User: The target is bacterial translation initiation factor IF-3, possibly a single domain of it. Where does my nanobody sit on it?

Target: MELARRVGLDLVEISPNAEPPVCKVMDFGKYKYEIQKKAQEAKKKQKVVEIKEIKIRPNIAEGDYGVKLKNARKFIAEGNKVRVSLQFKGREITHNELGFAVIQKFKADMSDVAKVELEPKLEGKQIFLVIIPN

Starting nanobody: QVQLQESGGGLVQPGGSLRLSCAASGFTISNSNLSWVRQAPGEGREWVSSIFSSDGRPYYADSVKGRFTIARDNVKNTLYLLMDSLKSDDTAVYYCARMDLSTGTASWGQGTQVTVSS

In silico complex, binder last:
Amino acid sequence: MELARRVGLDLVEISPNAEPPVCKVMDFGKYKYEIQKKAQEAKKKQKVVEIKEIKIRPNIAEGDYGVKLKNARKFIAEGNKVRVSLQFKGREITHNELGFAVIQKFKADMSDVAKVELEPKLEGKQIFLVIIPN
Amino acid sequence: QVQLQESGGGLVQPGGSLRLSCAASGFTISNSNLSWVRQAPGEGREWVSSIFSSDGRPYYADSVKGRFTIARDNVKNTLYLLMDSLKSDDTAVYYCARMDLSTGTASWGQGTQVTVSS
């Protein structure tokens, strides 16, 4: 505790971001969840839910990551499930734990509009995650 | 030359706290994708936490959320993992890593042992 406070007070970018983002996410998440729940119920009366796939690479560039995230947000807004898959090639599989970092980032970046149906799981040479509308 | 040196591990009782440090040289941590990864005896390596240079935000494995805090000190060029409420399941060698996502490669430290035992 003492060391965390001292580090956080001096130069830690995370302390300010952690508290405001956590509080903001909690309040916004509850509000957004309630709105999306009502919309999701209406959509269930109107159409069949589809599963959309988003494929990402462990070495995905920041710009391409943003495009994939935008597409996933669109699919969620339309009421669909999204399957996010991260495929390893060659020697990348020997460092597959770093791929979890990328897919966990994606999971967190979607947490304001989606909830997790299937947590990130390594199967063969890929990690996949399934998310659904709040 | 990229180098990472972990320290701060040790023996601690359940519920205890530790601060791990990763002193970096040969690169600037504020511009880097950084991770903590752990390996328990007889197990594969498990991702613990990351900071990405693109947004500077912390990310955590579900097993450590609310208990661990990743932080960096840009003046000392040092990455930290602040571990609270430690459990026996947290026993592992902890590594820090600098990730180069463009090539799919990483630079690793030699690790520091954390043992949580009563």

Reply: It sits mainly along the target's helical stretch from E97 to D109, where nonpolar L98, A101 and V102 lie among charged residues. The target loop containing P58 and N59 is nearby. All structures and effects here are computed, and none is confirmed by experiment. Numbering is sequential along each chain, without an antibody scheme, and residues are the binder's unless marked as the target's.

User: What does F52A+T103Q do?

Reply: Computed binding goes down sharply. F52 in CDR2 rests against target A101 and K105, while T103 has no stable contact. The mutant cannot be placed reliably. Losing the aromatic ring is a plausible cause, though the two mutations are not separated.

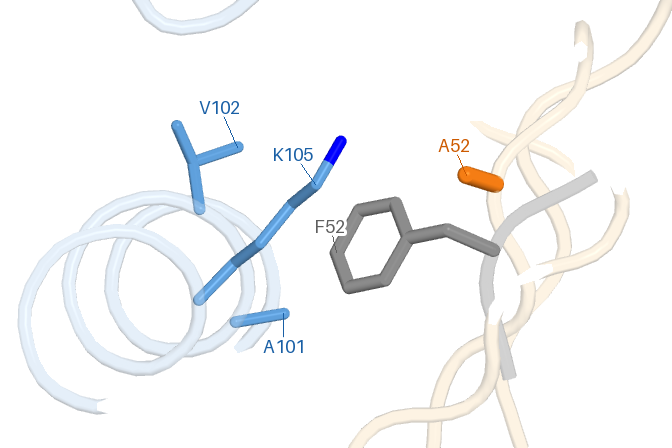
F52A near target A101, V102 and K105, with the old side chain gray, the new one orange and target residues blue. Here and below, any dashes link polar atoms that lie close in one sampled model; only those that persist from model to model count as bonds in the text.

User: And S35H+M99L+S102G?

Reply: The modelled interaction gets stronger, and this becomes the baseline. In CDR1, S35 only grazes the target, whereas H35 packs against target L98. In CDR3, L99 keeps methionine's contact with target L98 and adds target N59, which position 102 stops brushing. The pose shifts, and the L101 backbone gains a hydrogen bond to target N59. Closer packing may explain the gain, but the credit belongs to the set.

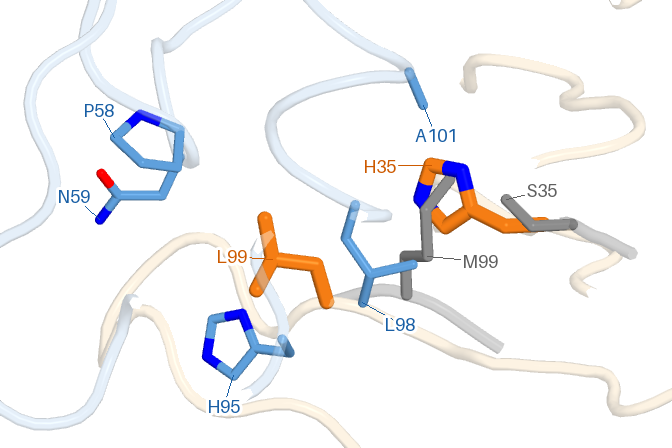
M99L and S35H near target P58, N59, L98 and A101.

User: What about H35F+F52Q?

Reply: It is expected to hurt badly. In a different pose, F35 meets target A101 instead of L98. Q52 hydrogen-bonds to target D109, which apparently cannot replace the old ring's packing against target A101, V102 and K105.

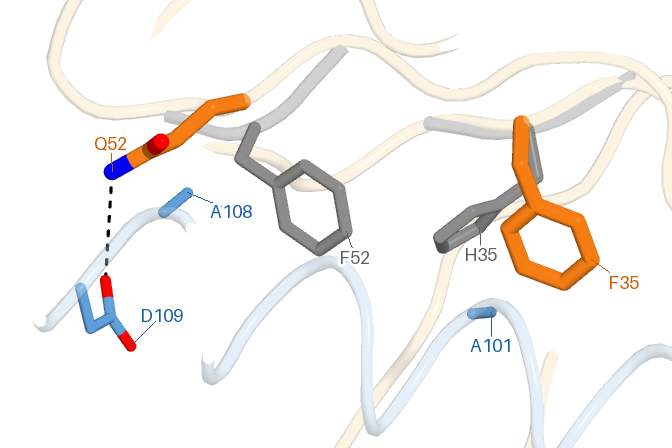
F52Q and H35F near target A101 and D109, with the old binder overlaid on the new pose.

User: How does T105L fare?

Reply: Computed binding stays about level. Threonine and leucine both merely skim target H95, so the extra nonpolar bulk seems to go unused. The baseline stands.

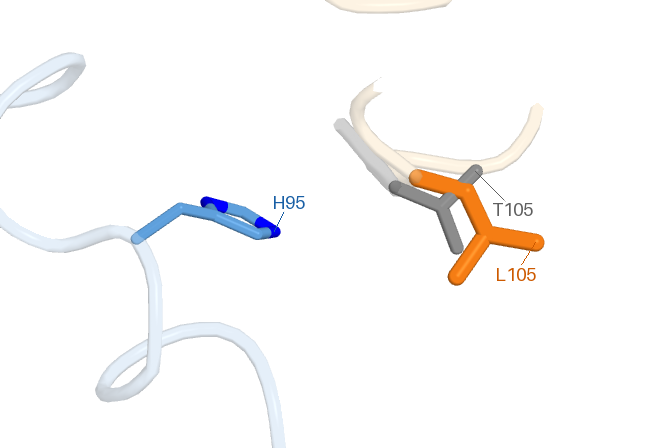
T105L beside target H95.

User: What happens with I29F+G56N?

Reply: Computed binding goes up, and both mutations join the baseline. Neither position, in CDR1 and CDR2 respectively, holds a steady target contact before or after, so the contacts don't explain the gain.

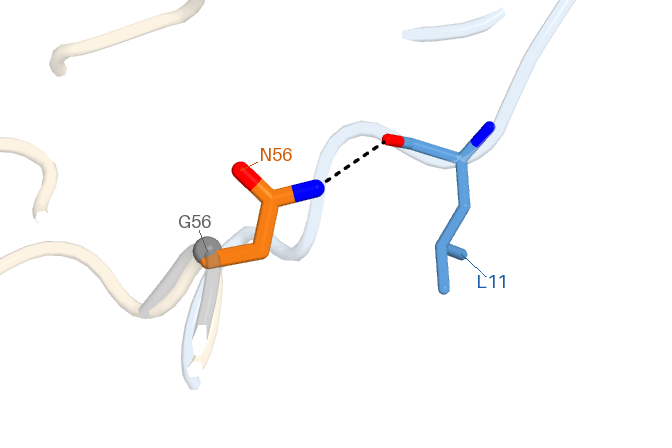
G56N and target L11, with the old binder overlaid on the new pose.

User: And R57K?

Reply: It is expected to help, and is carried forward. R57 in CDR2 forms a salt bridge with target D109, while the shorter lysine keeps the charge but has no lasting partner. Why that is favorable is unclear from the contacts.

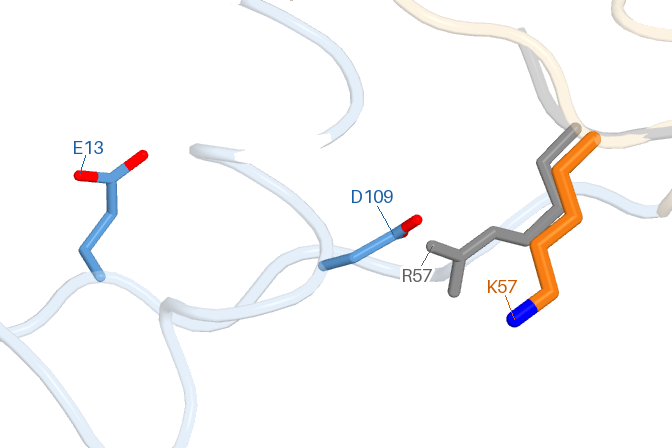
R57K with target E13 and D109.

User: What does S54Q do?

Reply: The modelled interaction is essentially unchanged, so S54 stays. Both polar side chains lie against target E62, and glutamine's longer reach finds nothing new.

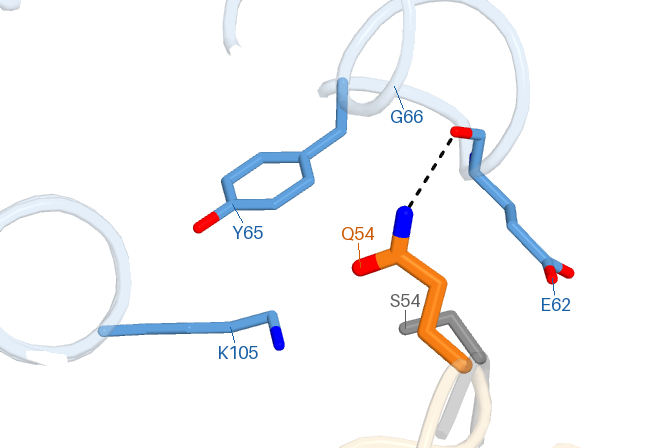
S54Q near target E62, Y65 and K105.

User: How about L101N?

Reply: Computed binding holds about steady, and the baseline keeps leucine. Packing against target N59 disappears, as does the G104 backbone's hydrogen bond to target H95. The backbone bond from position 101 to target N59 survives, which suggests this side chain matters little.

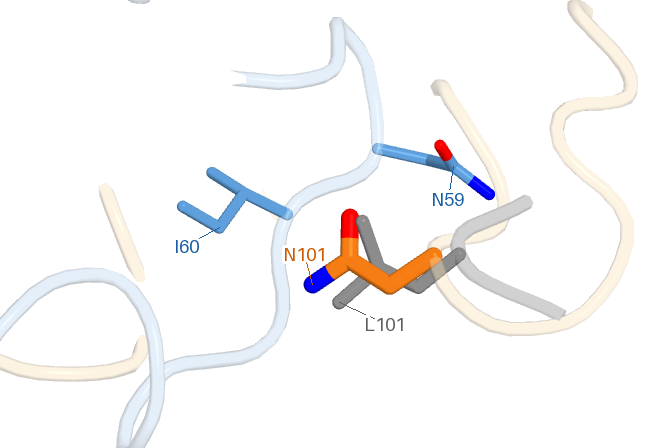
L101N beside target N59 and I60.

User: And F52P+L99T?

Reply: The modelled interaction gets much weaker, with no dependable pose. In the baseline, F52 covers target A101, V102 and K105, and L99 touches target P58, N59 and L98. Both replacements offer less nonpolar surface, and proline also constrains the backbone, so either could be responsible.

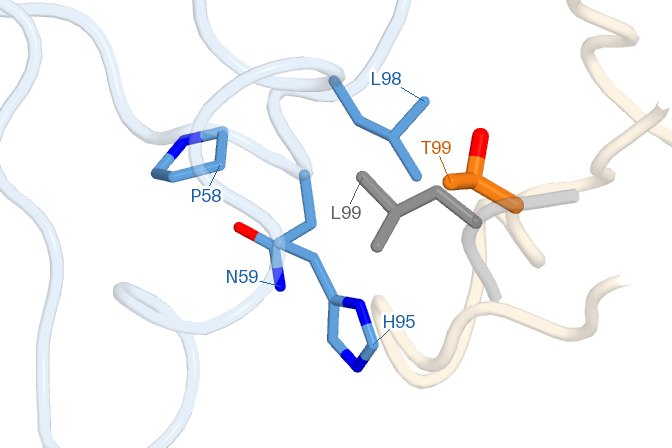
L99T near target P58, N59 and L98.

User: What about H35S+L99M?

Reply: Computed binding goes down steeply. With these starting residues restored, position 35 leaves target L98, and M99 keeps target L98 but loses target P58 and N59. A97 also comes off target L98, and the L101 backbone bond to target N59 breaks. H35 and L99 together seem to support their neighbors' contacts.

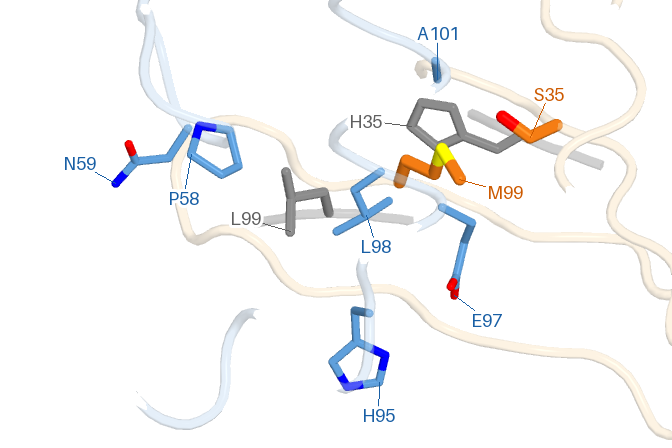
L99M and H35S near target P58, N59, L98 and A101.

User: And H35S+A106G?

Reply: This is expected to hurt greatly. Serine loses histidine's contact with target L98, and glycine lacks the methyl group that meets target H95. The pose shifts, parting F52 from target V102, A97 from target L98 and L99 from target N59. Keeping L99 is evidently not enough to hold the arrangement.

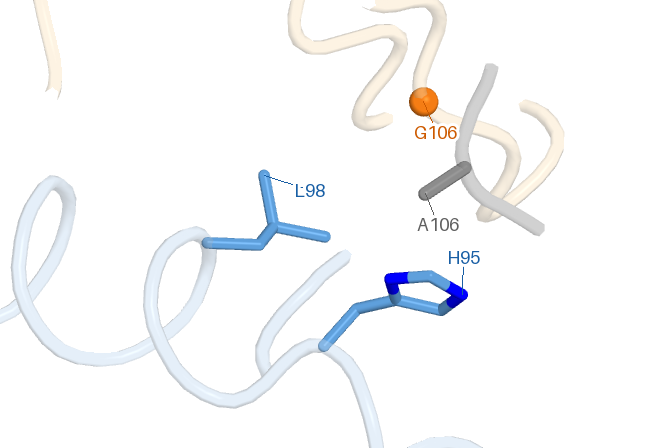
A106G beside target H95 and L98.

User: What does S50Y+I51K+L101H do?

Reply: The modelled interaction gets far weaker. S50 hardly reaches target A101, but Y50 occupies target A101, V102 and K105. In the shifted pose, F52 leaves target A101 and meets target E62 and Y65, so tyrosine may be crowding it out. H101 still touches target N59 but loses the backbone bond, and position 51 has no steady contact either way.

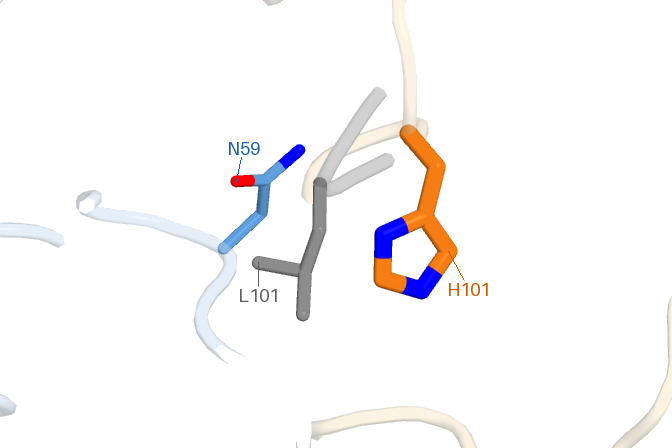
L101H beside target N59, with the old binder overlaid on the new pose.

User: How does H35L do alone?

Reply: Computed binding goes down a long way. Leucine meets target A101 instead of L98, and the nanobody adopts another pose. This isolates position 35, where nonpolar bulk does not substitute for histidine. Its compact, polar ring probably fits better.

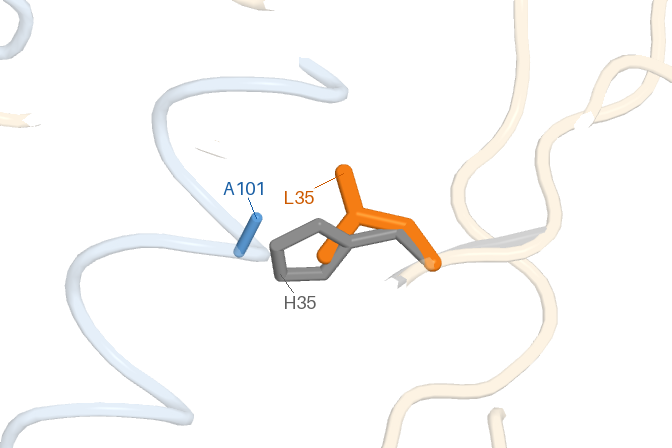
H35L beside target A101, with the old binder overlaid on the new pose.

User: And D55E?

Reply: It is expected to make little difference and is not kept. Either acid pairs with target K105 while sitting near the like charge of target D109. K57 gains a salt bridge to target D109, without evident benefit.

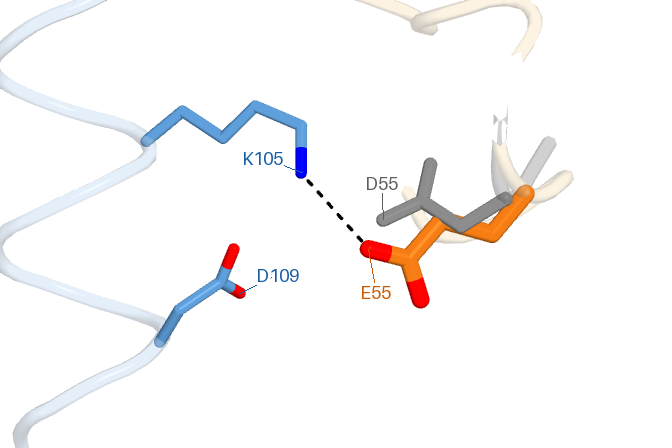
D55E near target K105 and D109.

User: What about S54D+N56S?

Reply: Computed binding barely moves, leaving the baseline in place. D54 stays against target E62 and adds a salt bridge to target K105. Position 56, previously unengaged, hydrogen-bonds to the same lysine, and D55 is no longer close to target D109. The cost of shedding water may offset these polar gains.

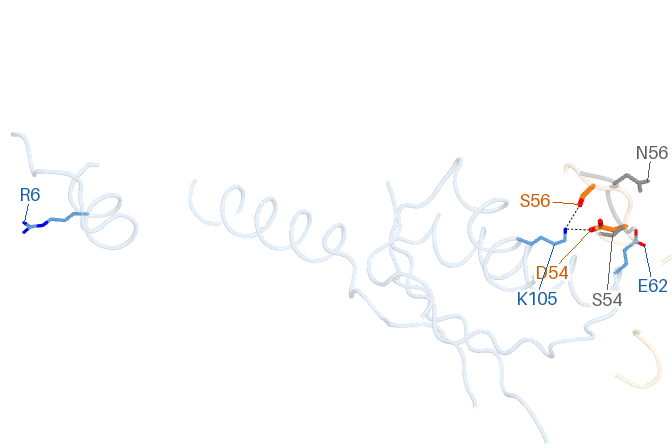
S54D and N56S with target R6, E62 and K105.

User: How does H35I+D55E fare?

Reply: The modelled interaction gets much weaker. I35 only brushes target L98, the pose shifts, and position 55 loses its bridge to target K105. F52, S54 and A97 lose contacts too. Since D55E alone is neutral, branched isoleucine is the likelier cause.

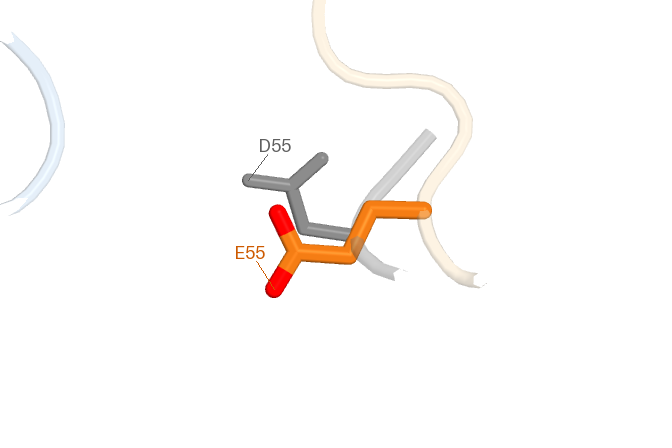
D55E with the old binder overlaid on the new pose and no target residue near enough to draw.

User: And F52D+L99N+D100Q?

Reply: It is expected to hurt severely, and no trustworthy pose emerges. Polar groups replace F52 on the target helix and L99 between that helix and the target loop, while D100 only grazes target N59 to begin with. Lost nonpolar packing is a reasonable explanation.

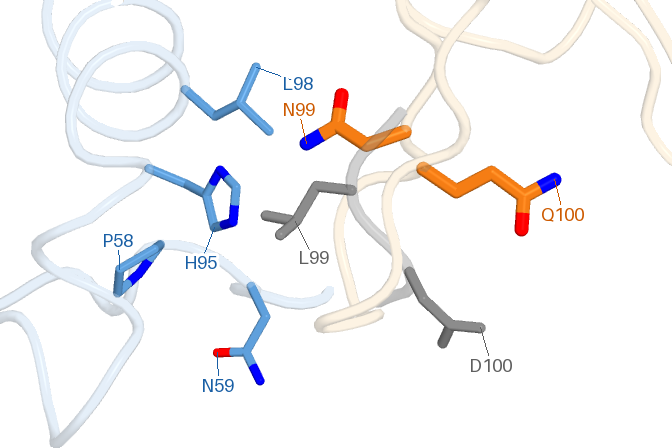
L99N and D100Q near target P58, N59 and L98.

User: What does H35S+N56G+L99M do?

Reply: Computed binding goes down. S35 only skims target L98 and A101, and M99 touches target P58 and L98 but loses target N59. Position 56 has no steady contact either way. The drop is milder than with H35S+L99M, which cautions against crediting N56 alone for the earlier gain.

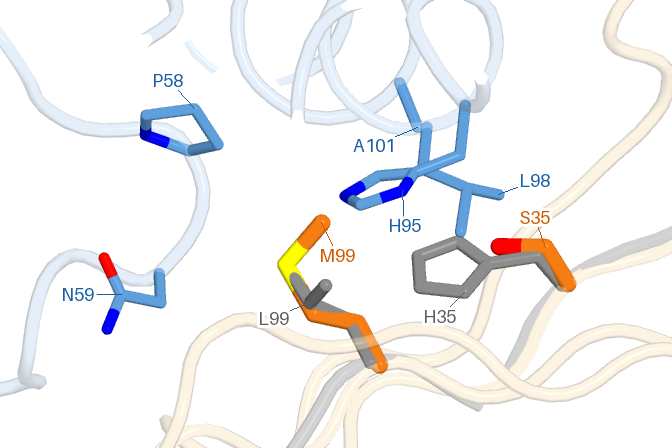
L99M and H35S with target P58, N59, L98 and A101.

User: Which design is best overall?

Reply: The baseline carrying I29F+S35H+G56N+R57K+M99L+S102G. Its computed binding is far stronger than the starting nanobody's, and its interface is predicted with confidence.

Final nanobody: QVQLQESGGGLVQPGGSLRLSCAASGFTFSNSNLHWVRQAPGEGREWVSSIFSSDNKPYYADSVKGRFTIARDNVKNTLYLLMDSLKSDDTAVYYCARLDLGTGTASWGQGTQVTVSS

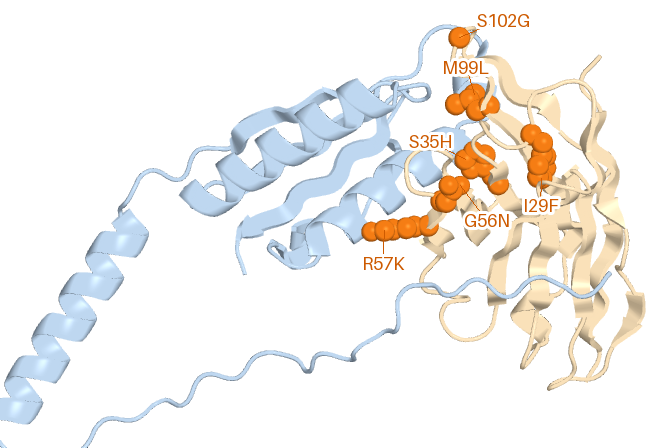
The whole final complex, with the target pale blue, the binder pale orange and side chains that differ from the start as orange spheres.

User: So what does this target want from a binder?

Reply: The predictions favor close packing around target L98, with histidine at 35 and leucine at 99, supported by A97 and W108. They also appear to favor aromatic F52 over target A101, V102 and K105, although it is only ever mutated alongside other residues. The modelled interface further draws on V37 and R45 against target E97, W47 and Y59 along the helix, A106 against target H95, and the L101 backbone bond to target N59.

Lysine is favored over arginine at 57, and F29 with N56 is favored as a pair, for reasons the contacts leave open. Positions 54, 55, 101 and 105 tolerate the single mutations tried, and extra salt bridges from CDR2 bring no predicted gain. The predictions argue against replacing H35 with serine or a purely nonpolar residue, and against combinations that make 52 or 99 smaller or polar or put a bulky ring at 50.